The target is a BolA family transcriptional regulator from a Pelagibacteraceae bacterium.

Target sequence: MNLDNIKILLQDISQFEILEIIDNSAKHKGHTGVENSSTMLTHVELRILNKNNLNKIDIHRTIHKKLDSVFKFGLHSLEIKISNR

Starting minibinder: SPFKLRVNVFITEEDDDEDEENKKYYLYFRFEDMSKEEAIERIKEVAEKFGGLILDKDFSIEESEEDGGYTDILVEFKSKENLRDVARKILDAN

Computed backbone of the complex, before any changes:
């Protein structure tokens, strides 16, 4: 699972805009540089533009539903930073 | 018990502000096969047990919804440190 998979899963969202998808997995590992190729995406940051003034819970629910498979493959933490302009 | 709880760390910022005091910090919880009341009690229990945090003093229930066998709870924290402490301990326990 990698960032391109996340981009694909989120690409059809029209209610708000995904500004940036950041892989923070390396910042949160105890042993930097020891990785298996199959399980490396554990910490992701999304930057969102809430151009339509959606309730925050609706944004979270939308993203959660789209990324359900990513959490099953080991996503440990998802940070969402919401901007209104 | 099998995968009934999903916890995500969400940090929401109001970017049309120029200072830190306007940032808001949220955790989003998604529970399977659990009523809203049960989910809120579980969050209270975890926040008190792992962080010593008190509902309506250190955190609050911002929104909650039941939908299709799921209960979603958005929890607001007064500080980023409290949020990260609770989130870390929940993730470590699950």
């Amino acid at each position: 699972m990698n960032l391109d998979n996340i981009k694909i899963l989120l690409q059809d969202i029209s209610q708000f805009e995904i500004l940036e998808i950041i892989d923070n997995s390396a910042k949160h590992k105890g042993h930097t540089g020891v990785e298996n190729s199959s399980t490396m995406l554990t910490h992701v940051e999304l930057r969102i533009l809430n151009k339509n003034n959606l309730n925050k819970i609706d944004i979270h629910r939308t993203i959660h539903k789209k990324l359900d498979s990513v959490f099953k493959f080991g996503l440990h933490s998802l940070e969402i930073k919401i901007s209104n302009r | 018990s099998p995968f009934k709880l999903r916890v995500n760390v969400f940090i929401t910022e109001e970017d049309d502000d120029e200072d830190e005091e306007n940032k808001k910090y949220y955790l989003y919880f998604r529970f399977e096969d659990m009523s809203k009341e049960e989910a809120i009690e579980r969050i209270k229990e975890v926040a008190e047990k792992f962080g010593g945090l008190i509902l309506d003093k250190d955190f609050s229930i911002e929104e909650s919804e039941e939908d299709g066998g799921y209960t979603d709870i958005l929890v607001e924290f007064k500080s980023k440190e409290n949020l990260r402490d609770v989130a870390r301990k929940i993730l470590d326990a699950n």

All structures and binding changes here are computed from predicted interfaces, and none is measured.

The first variant changes the binder's N to R at position 8 and R to Y at position 84. N8, on the first strand, hydrogen-bonds to the target's H64 and touches F71, while the helical R84 forms a salt bridge with the target's E79. Predicted binding is improved, and this becomes the current lead. R8 lies against the target's H64 and F71, and Y84 hydrogen-bonds to E79. Either mutation could be responsible.

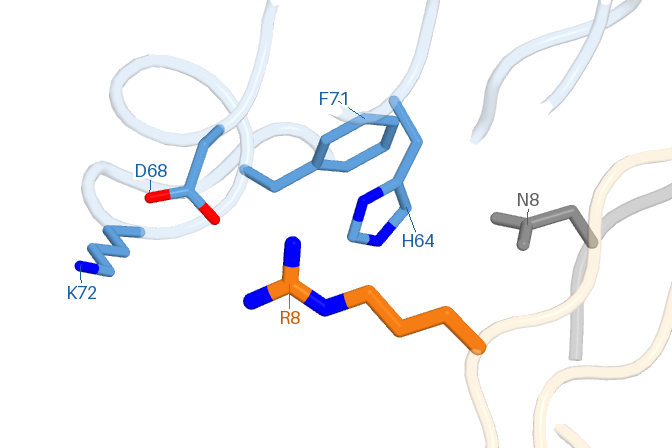
N to R at position 8 near the target's H64, D68, F71 and K72, with the old side chain gray, the new one orange and target residues blue. Throughout, dashed lines are the polar contacts of just the one model drawn; the discussion ignores those that don't recur across predictions.

Next come I to G at position 11, Y to H at 28 and R to H at 30. I11 pairs its backbone with the target's L78 and I80. On the second strand, Y28 touches the target's H60, and R30 sits near the like-charged R61. Computed binding goes down sharply, and the model cannot place the binder reliably. Flexible glycine may undermine the strand pairing, though the histidines could also contribute.

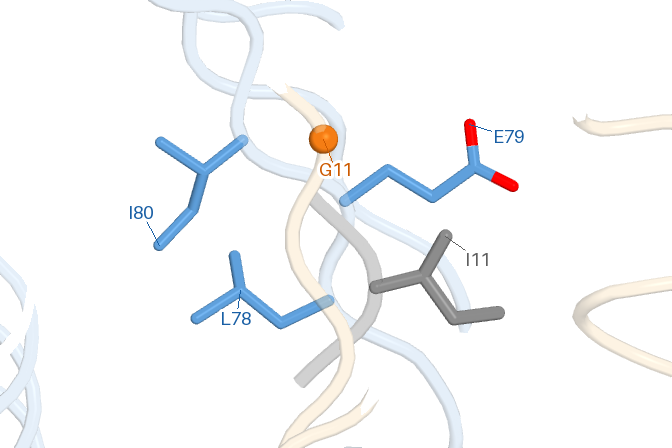
I to G at position 11, laid onto the earlier pose beside the target's L78, E79 and I80.

Another variant makes F to L at position 10 and L to I at 74. F10 spans the target's H60, H64, F71, L78 and I80, and L74, on the fourth strand, touches its K56. The modelled interaction gets weaker. L10 keeps only H64 and F71, I74 shifts to I57 and R61, and the binder's E13 loses its backbone bond to the target's I80. Looser strand pairing is a plausible cause.

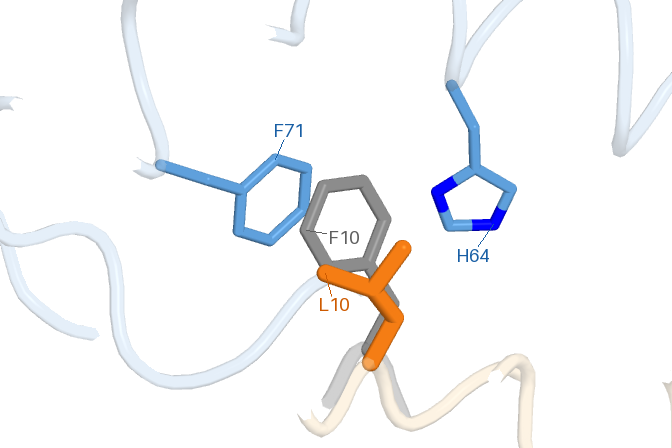
F to L at position 10, with the target's H64 and F71.

F to T at position 10 replaces the same broadly contacting ring, with no other mutation. The predicted effect is strongly positive, making this the current lead. T10 retains the target's H60, L78 and I80 and adds a hydrogen bond to H64. Threonine suits strands and offers a hydroxyl that both phenylalanine and leucine lack, which probably matters beside a histidine.

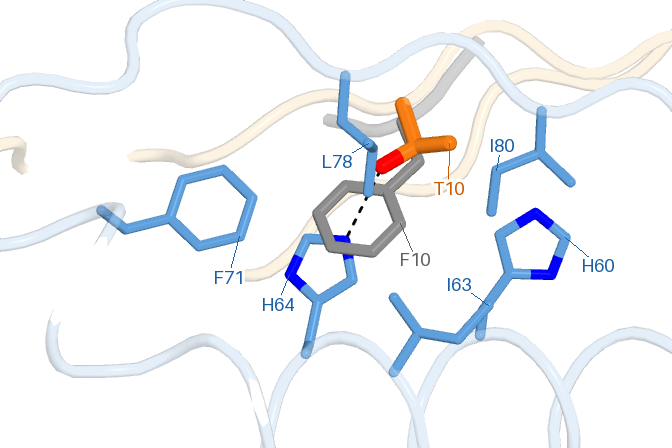
F to T at position 10 among the target's H60, H64, F71, L78 and I80.

S to Y at position 1, V to F at 9 and Y to W at 84 are tried together. In the current lead, V9 only grazes the target's L78, and the other two have no lasting contact. The variant comes out behind in the prediction. Y1 stays unengaged, F9 and W84 merely brush the target, and the binder's R30 and E65 lose their contacts with H64 and R61. The added bulk seems to buy no useful surface.

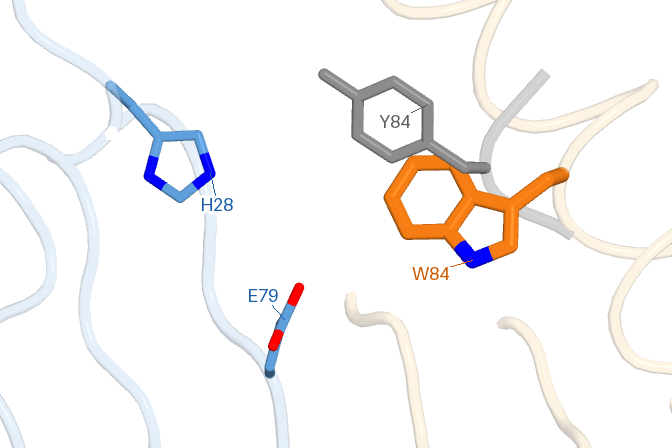
Y to W at position 84, with the target's H28 and E79.

The next pair is F to H at position 3, in a loop that does not engage the target, and I to F at 11, in the paired strand. Predicted binding is essentially unchanged, so the current lead stays. F11 preserves the backbone bonds to the target's L78 and I80 and rests against E79. The backbone appears to do the main work here.

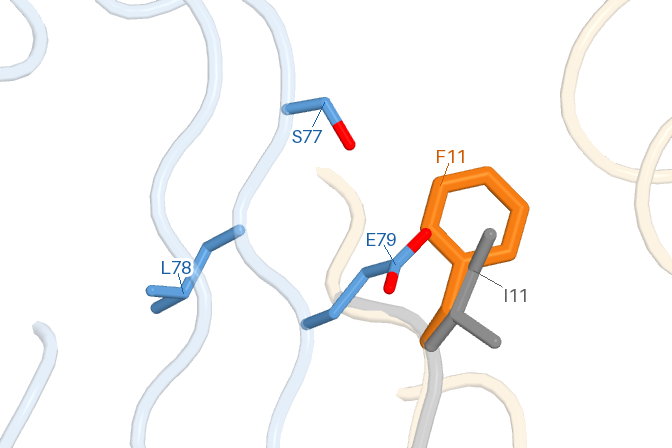
I to F at position 11, beside the target's S77, L78 and E79.

S to N at position 1 alters the unengaged terminus, while Y to F at 28 alters a ring lying across the target's helix at I57, H60, R61 and H64. Computed binding holds about level, and neither is kept. F28 touches all the same residues, suggesting that the hydroxyl is dispensable.

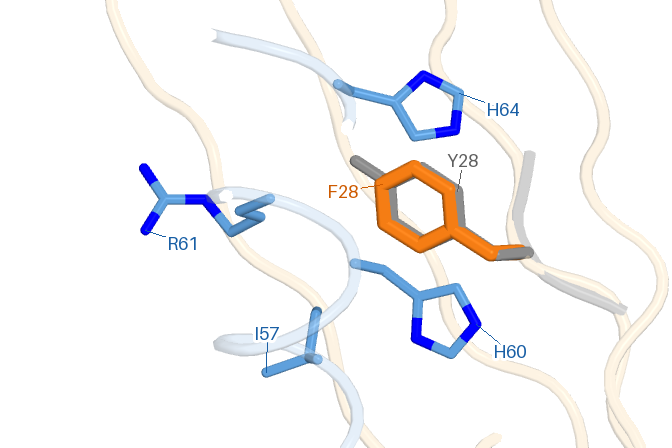
Y to F at position 28, against the target's I57, H60, R61 and H64.

Y to N at position 26 comes with L to Y at 74. Both old residues touch the target's K56, and L74 also meets I57. The modelled interaction gets much weaker. N26 hydrogen-bonds to the target's K56 and Y74 to H60, but the binder's E14, Y28 and R30 each lose contact with a helix residue. New hydrogen bonds apparently do not make up for disturbed packing.

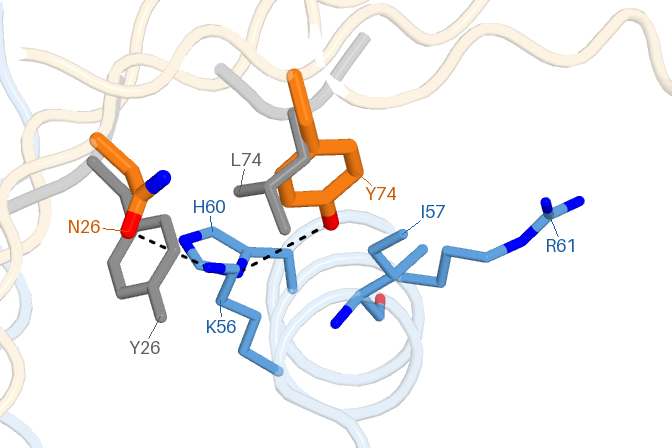
L to Y at position 74 and Y to N at 26, with the target's K56, I57, H60 and R61.

Y to S at position 26 and Y to D at 28 replace the rings covering the target's K56 and its I57, H60, R61 and H64. The predicted effect is strongly negative, with no dependable binding arrangement found. Small polar residues probably cannot supply the surface these rings offer, even with the target's R61 available as a partner for aspartate.

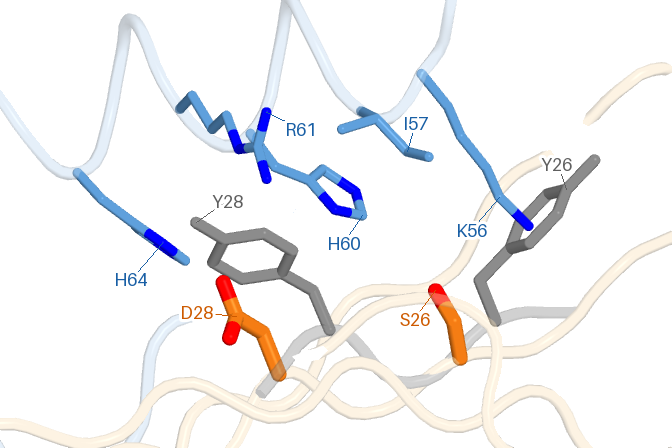
Y to D at position 28 and Y to S at 26, with the target's K56, I57, H60, R61 and H64.

The following variant has R to P at position 8, D to E at 17 and L to S at 74. In the current lead, R8 forms a salt bridge with the target's D68 and leans on F71. The loop residue D17 touches the target's R85, and L74 meets K56 and I57. Predicted binding is greatly reduced. P8 touches the target's F71 and H76 but loses the salt bridge, E17 moves to N84, and S74 disengages. Proline in a strand and the loss of leucine's packing are both likely costs.

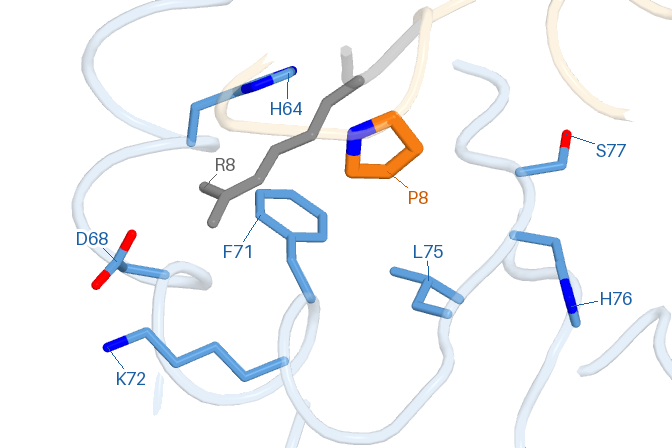
R to P at position 8, with target residues including H64, D68, F71 and H76.

R to N at position 8 is combined with E to M at 13 and D to N at 67. R8 pairs with the target's D68, E13 makes backbone bonds to its I80 and I82, and D67, on the third strand, forms salt bridges with its R61 and K65. Computed binding goes down. M13 keeps the backbone bonds, whereas N8 and N67 make only faint contact, pointing to the lost charge pairs.

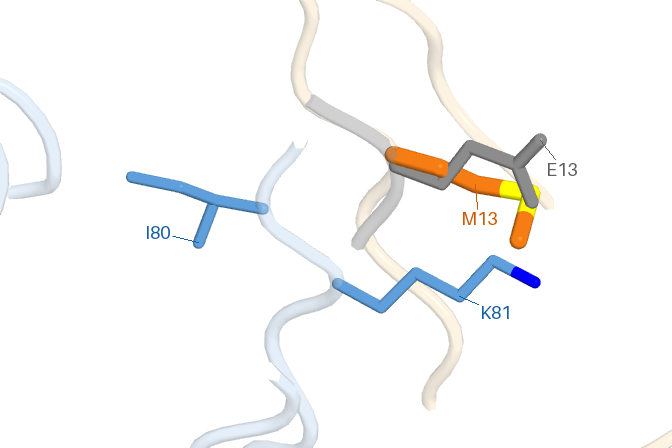
E to M at position 13, beside the target's I80 and K81.

F to L at position 3, still unengaged, accompanies T to V at 12. T12 hydrogen-bonds to the target's H60 and touches I80 and I82. This pair comes out behind in the prediction. V12 still meets H60 and I82 but loses I80 and the hydrogen bond. Since valine is nearly threonine's shape, the missing hydroxyl is the likeliest explanation.

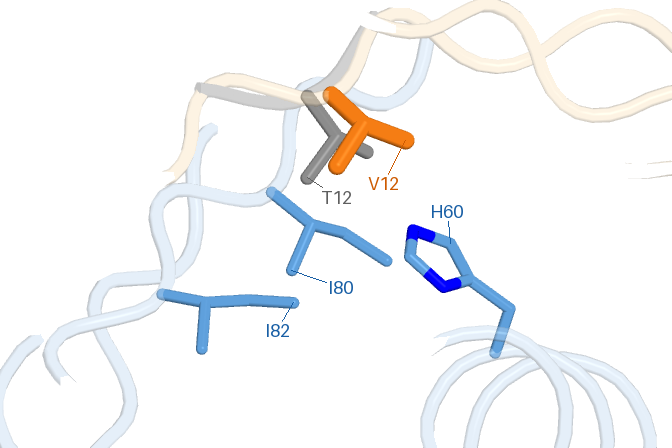
T to V at position 12, with the target's H60, I80 and I82.

I to Q at position 11 and D to N at 17 alter the residue paired with the target's L78 and I80 and the one touching its R85. The predicted effect is neutral, and the current lead stands. All these contacts survive, so position 11 seems to accept a polar side chain, and position 17 seems not to need its charge.

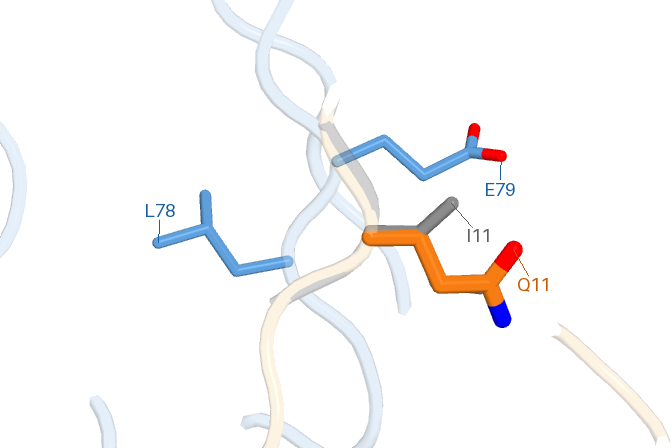
I to Q at position 11, with the target's L78 and E79.

Then come T to S at position 12, D to E at 17 and Y to F at 28. T12 bonds to the target's H60, D17 touches its R85, and Y28 covers its helix. The modelled interaction stays about as strong, and nothing is carried forward. E17 and F28 keep their predecessors' contacts. S12 loses the target's I82 but retains the bond to H60, supporting the idea that the hydroxyl matters more than the methyl.

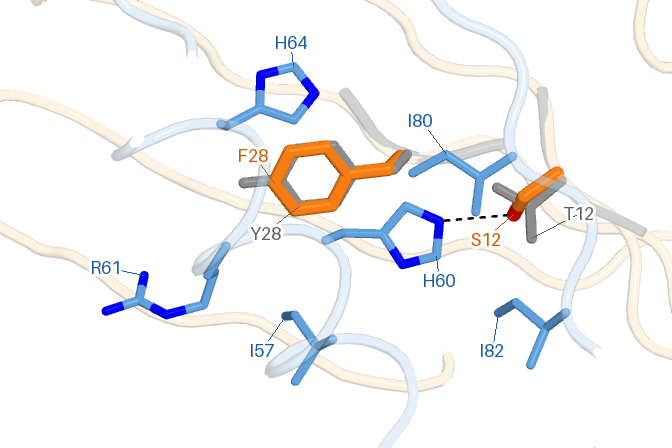
Y to F at position 28 and T to S at 12, with the target's I57, H60, R61, H64, I80 and I82.

D to E at position 17, next to the target's R85, is also tried with R to H at 30, where arginine touches the target's H64 and sits near R61. Predicted binding is about unchanged, leaving the current lead in place. E17 skims the target's N84 and R85, and the binder's H30 disengages. Losing a contact may be offset by relieving repulsion, or both may be minor.

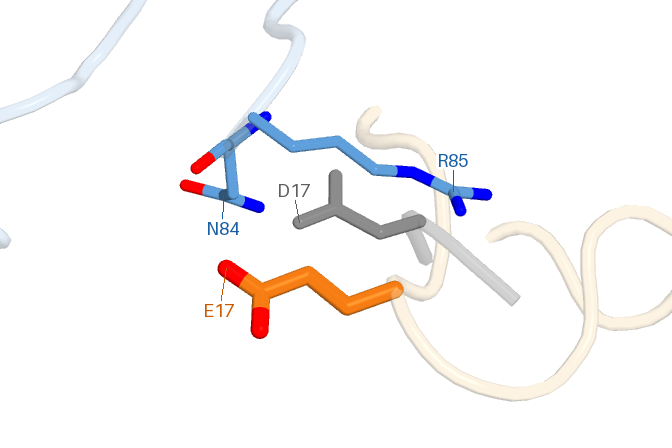
D to E at position 17, near the target's N84 and R85.

R to H at position 8 and I to R at 11 change the partner of the target's D68 and the residue paired with its L78 and I80. Computed binding goes down steeply, and the binder shifts. H8 touches the target's H64 and F71 without the salt bridge. R11 forms one with the target's E79, but approaches the positive K81 and loses the backbone bond to L78. The lost charge pair and disturbed pairing could both contribute.

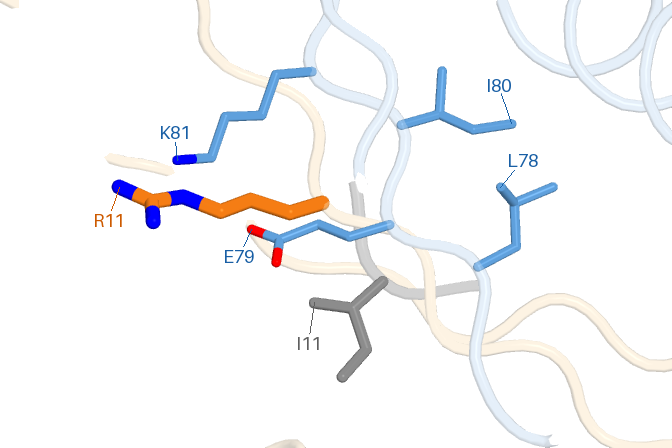
I to R at position 11, with the target's L78, E79, I80 and K81.

D to E at position 17 now joins E to Q at 63 and E to V at 65. D17 touches the target's R85, while E63 and E65, on the third strand, touch its I57 and R61. The variant comes out ahead in the prediction and becomes the current lead. E17 meets the target's N84, Q63 adds a hydrogen bond to the backbone of I57, and V65 rests against R61. Because E17 brought no gain in earlier combinations, the third-strand mutations are the likelier source, perhaps by removing negative charge near the target's D58.

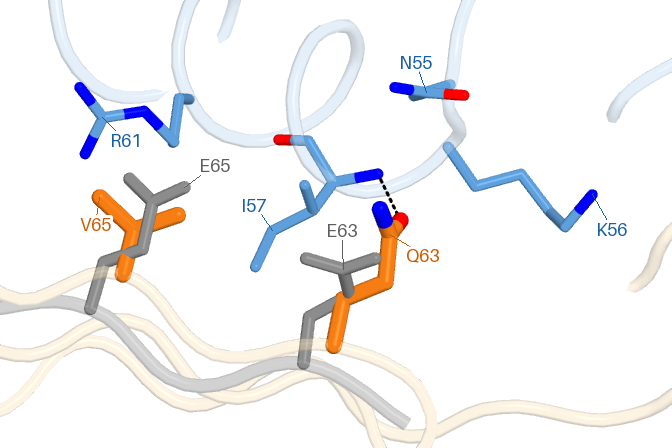
E to Q at position 63 and E to V at 65, with the target's N55, K56, I57 and R61.

E to D at position 81 shortens a binder helix residue with no lasting target contact. Computed binding barely moves, and the mutation is not kept. D81 is equally unengaged, and small contact gains elsewhere make no evident difference.

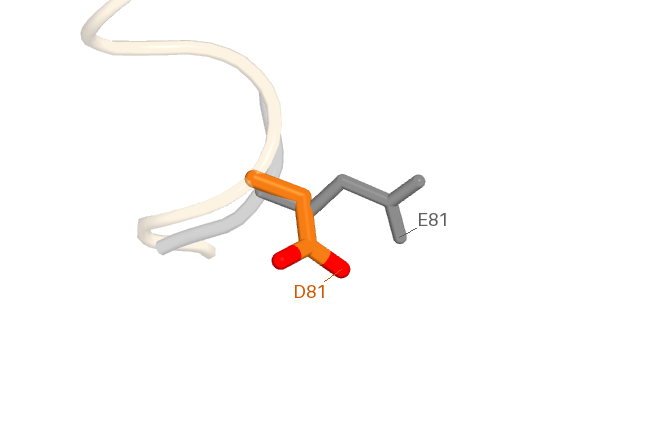
E to D at position 81, with no target residue close enough to be drawn.

The best design overall carries R8, T10, E17, Q63, V65 and Y84. Its predicted binding is greatly improved over the start, and its interface is modelled with confidence.

Final sequence: SPFKLRVRVTITEEDDEEDEENKKYYLYFRFEDMSKEEAIERIKEVAEKFGGLILDKDFSIEQSVEDGGYTDILVEFKSKENLYDVARKILDAN

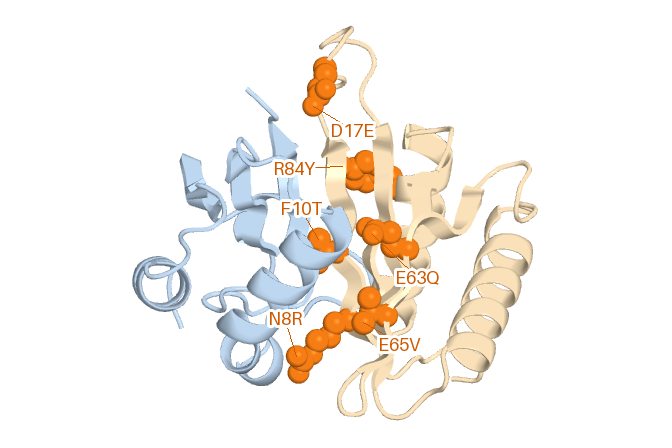
The final complex, with the target pale blue, the binder pale orange and side chains that differ from the start as orange spheres.

The predictions favor a binder that pairs a strand with the target's L78, I80 and I82 while covering the neighboring helix. Binder positions 11, 13 and 15 supply the backbone bonds. Small hydroxyl-bearing residues suit positions 10 and 12, facing the target's H64 and H60, and threonine at 10 is the clearest single gain.

Along the target's helix, the predictions favor aromatic rings at binder positions 26 and 28 and leucine at 74, with arginine at 8 to meet the target's D68 and aspartate at 67 to meet R61. Neutral residues at 63 and 65 also fare well. Much of this evidence comes from combined mutations, so individual contributions remain uncertain. The changes to avoid, by the same predictions, are glycine or proline in the pairing strand, arginine at 11, small polar replacements for the rings, and removal of the hydroxyl at 12 or the charges at 8 and 67.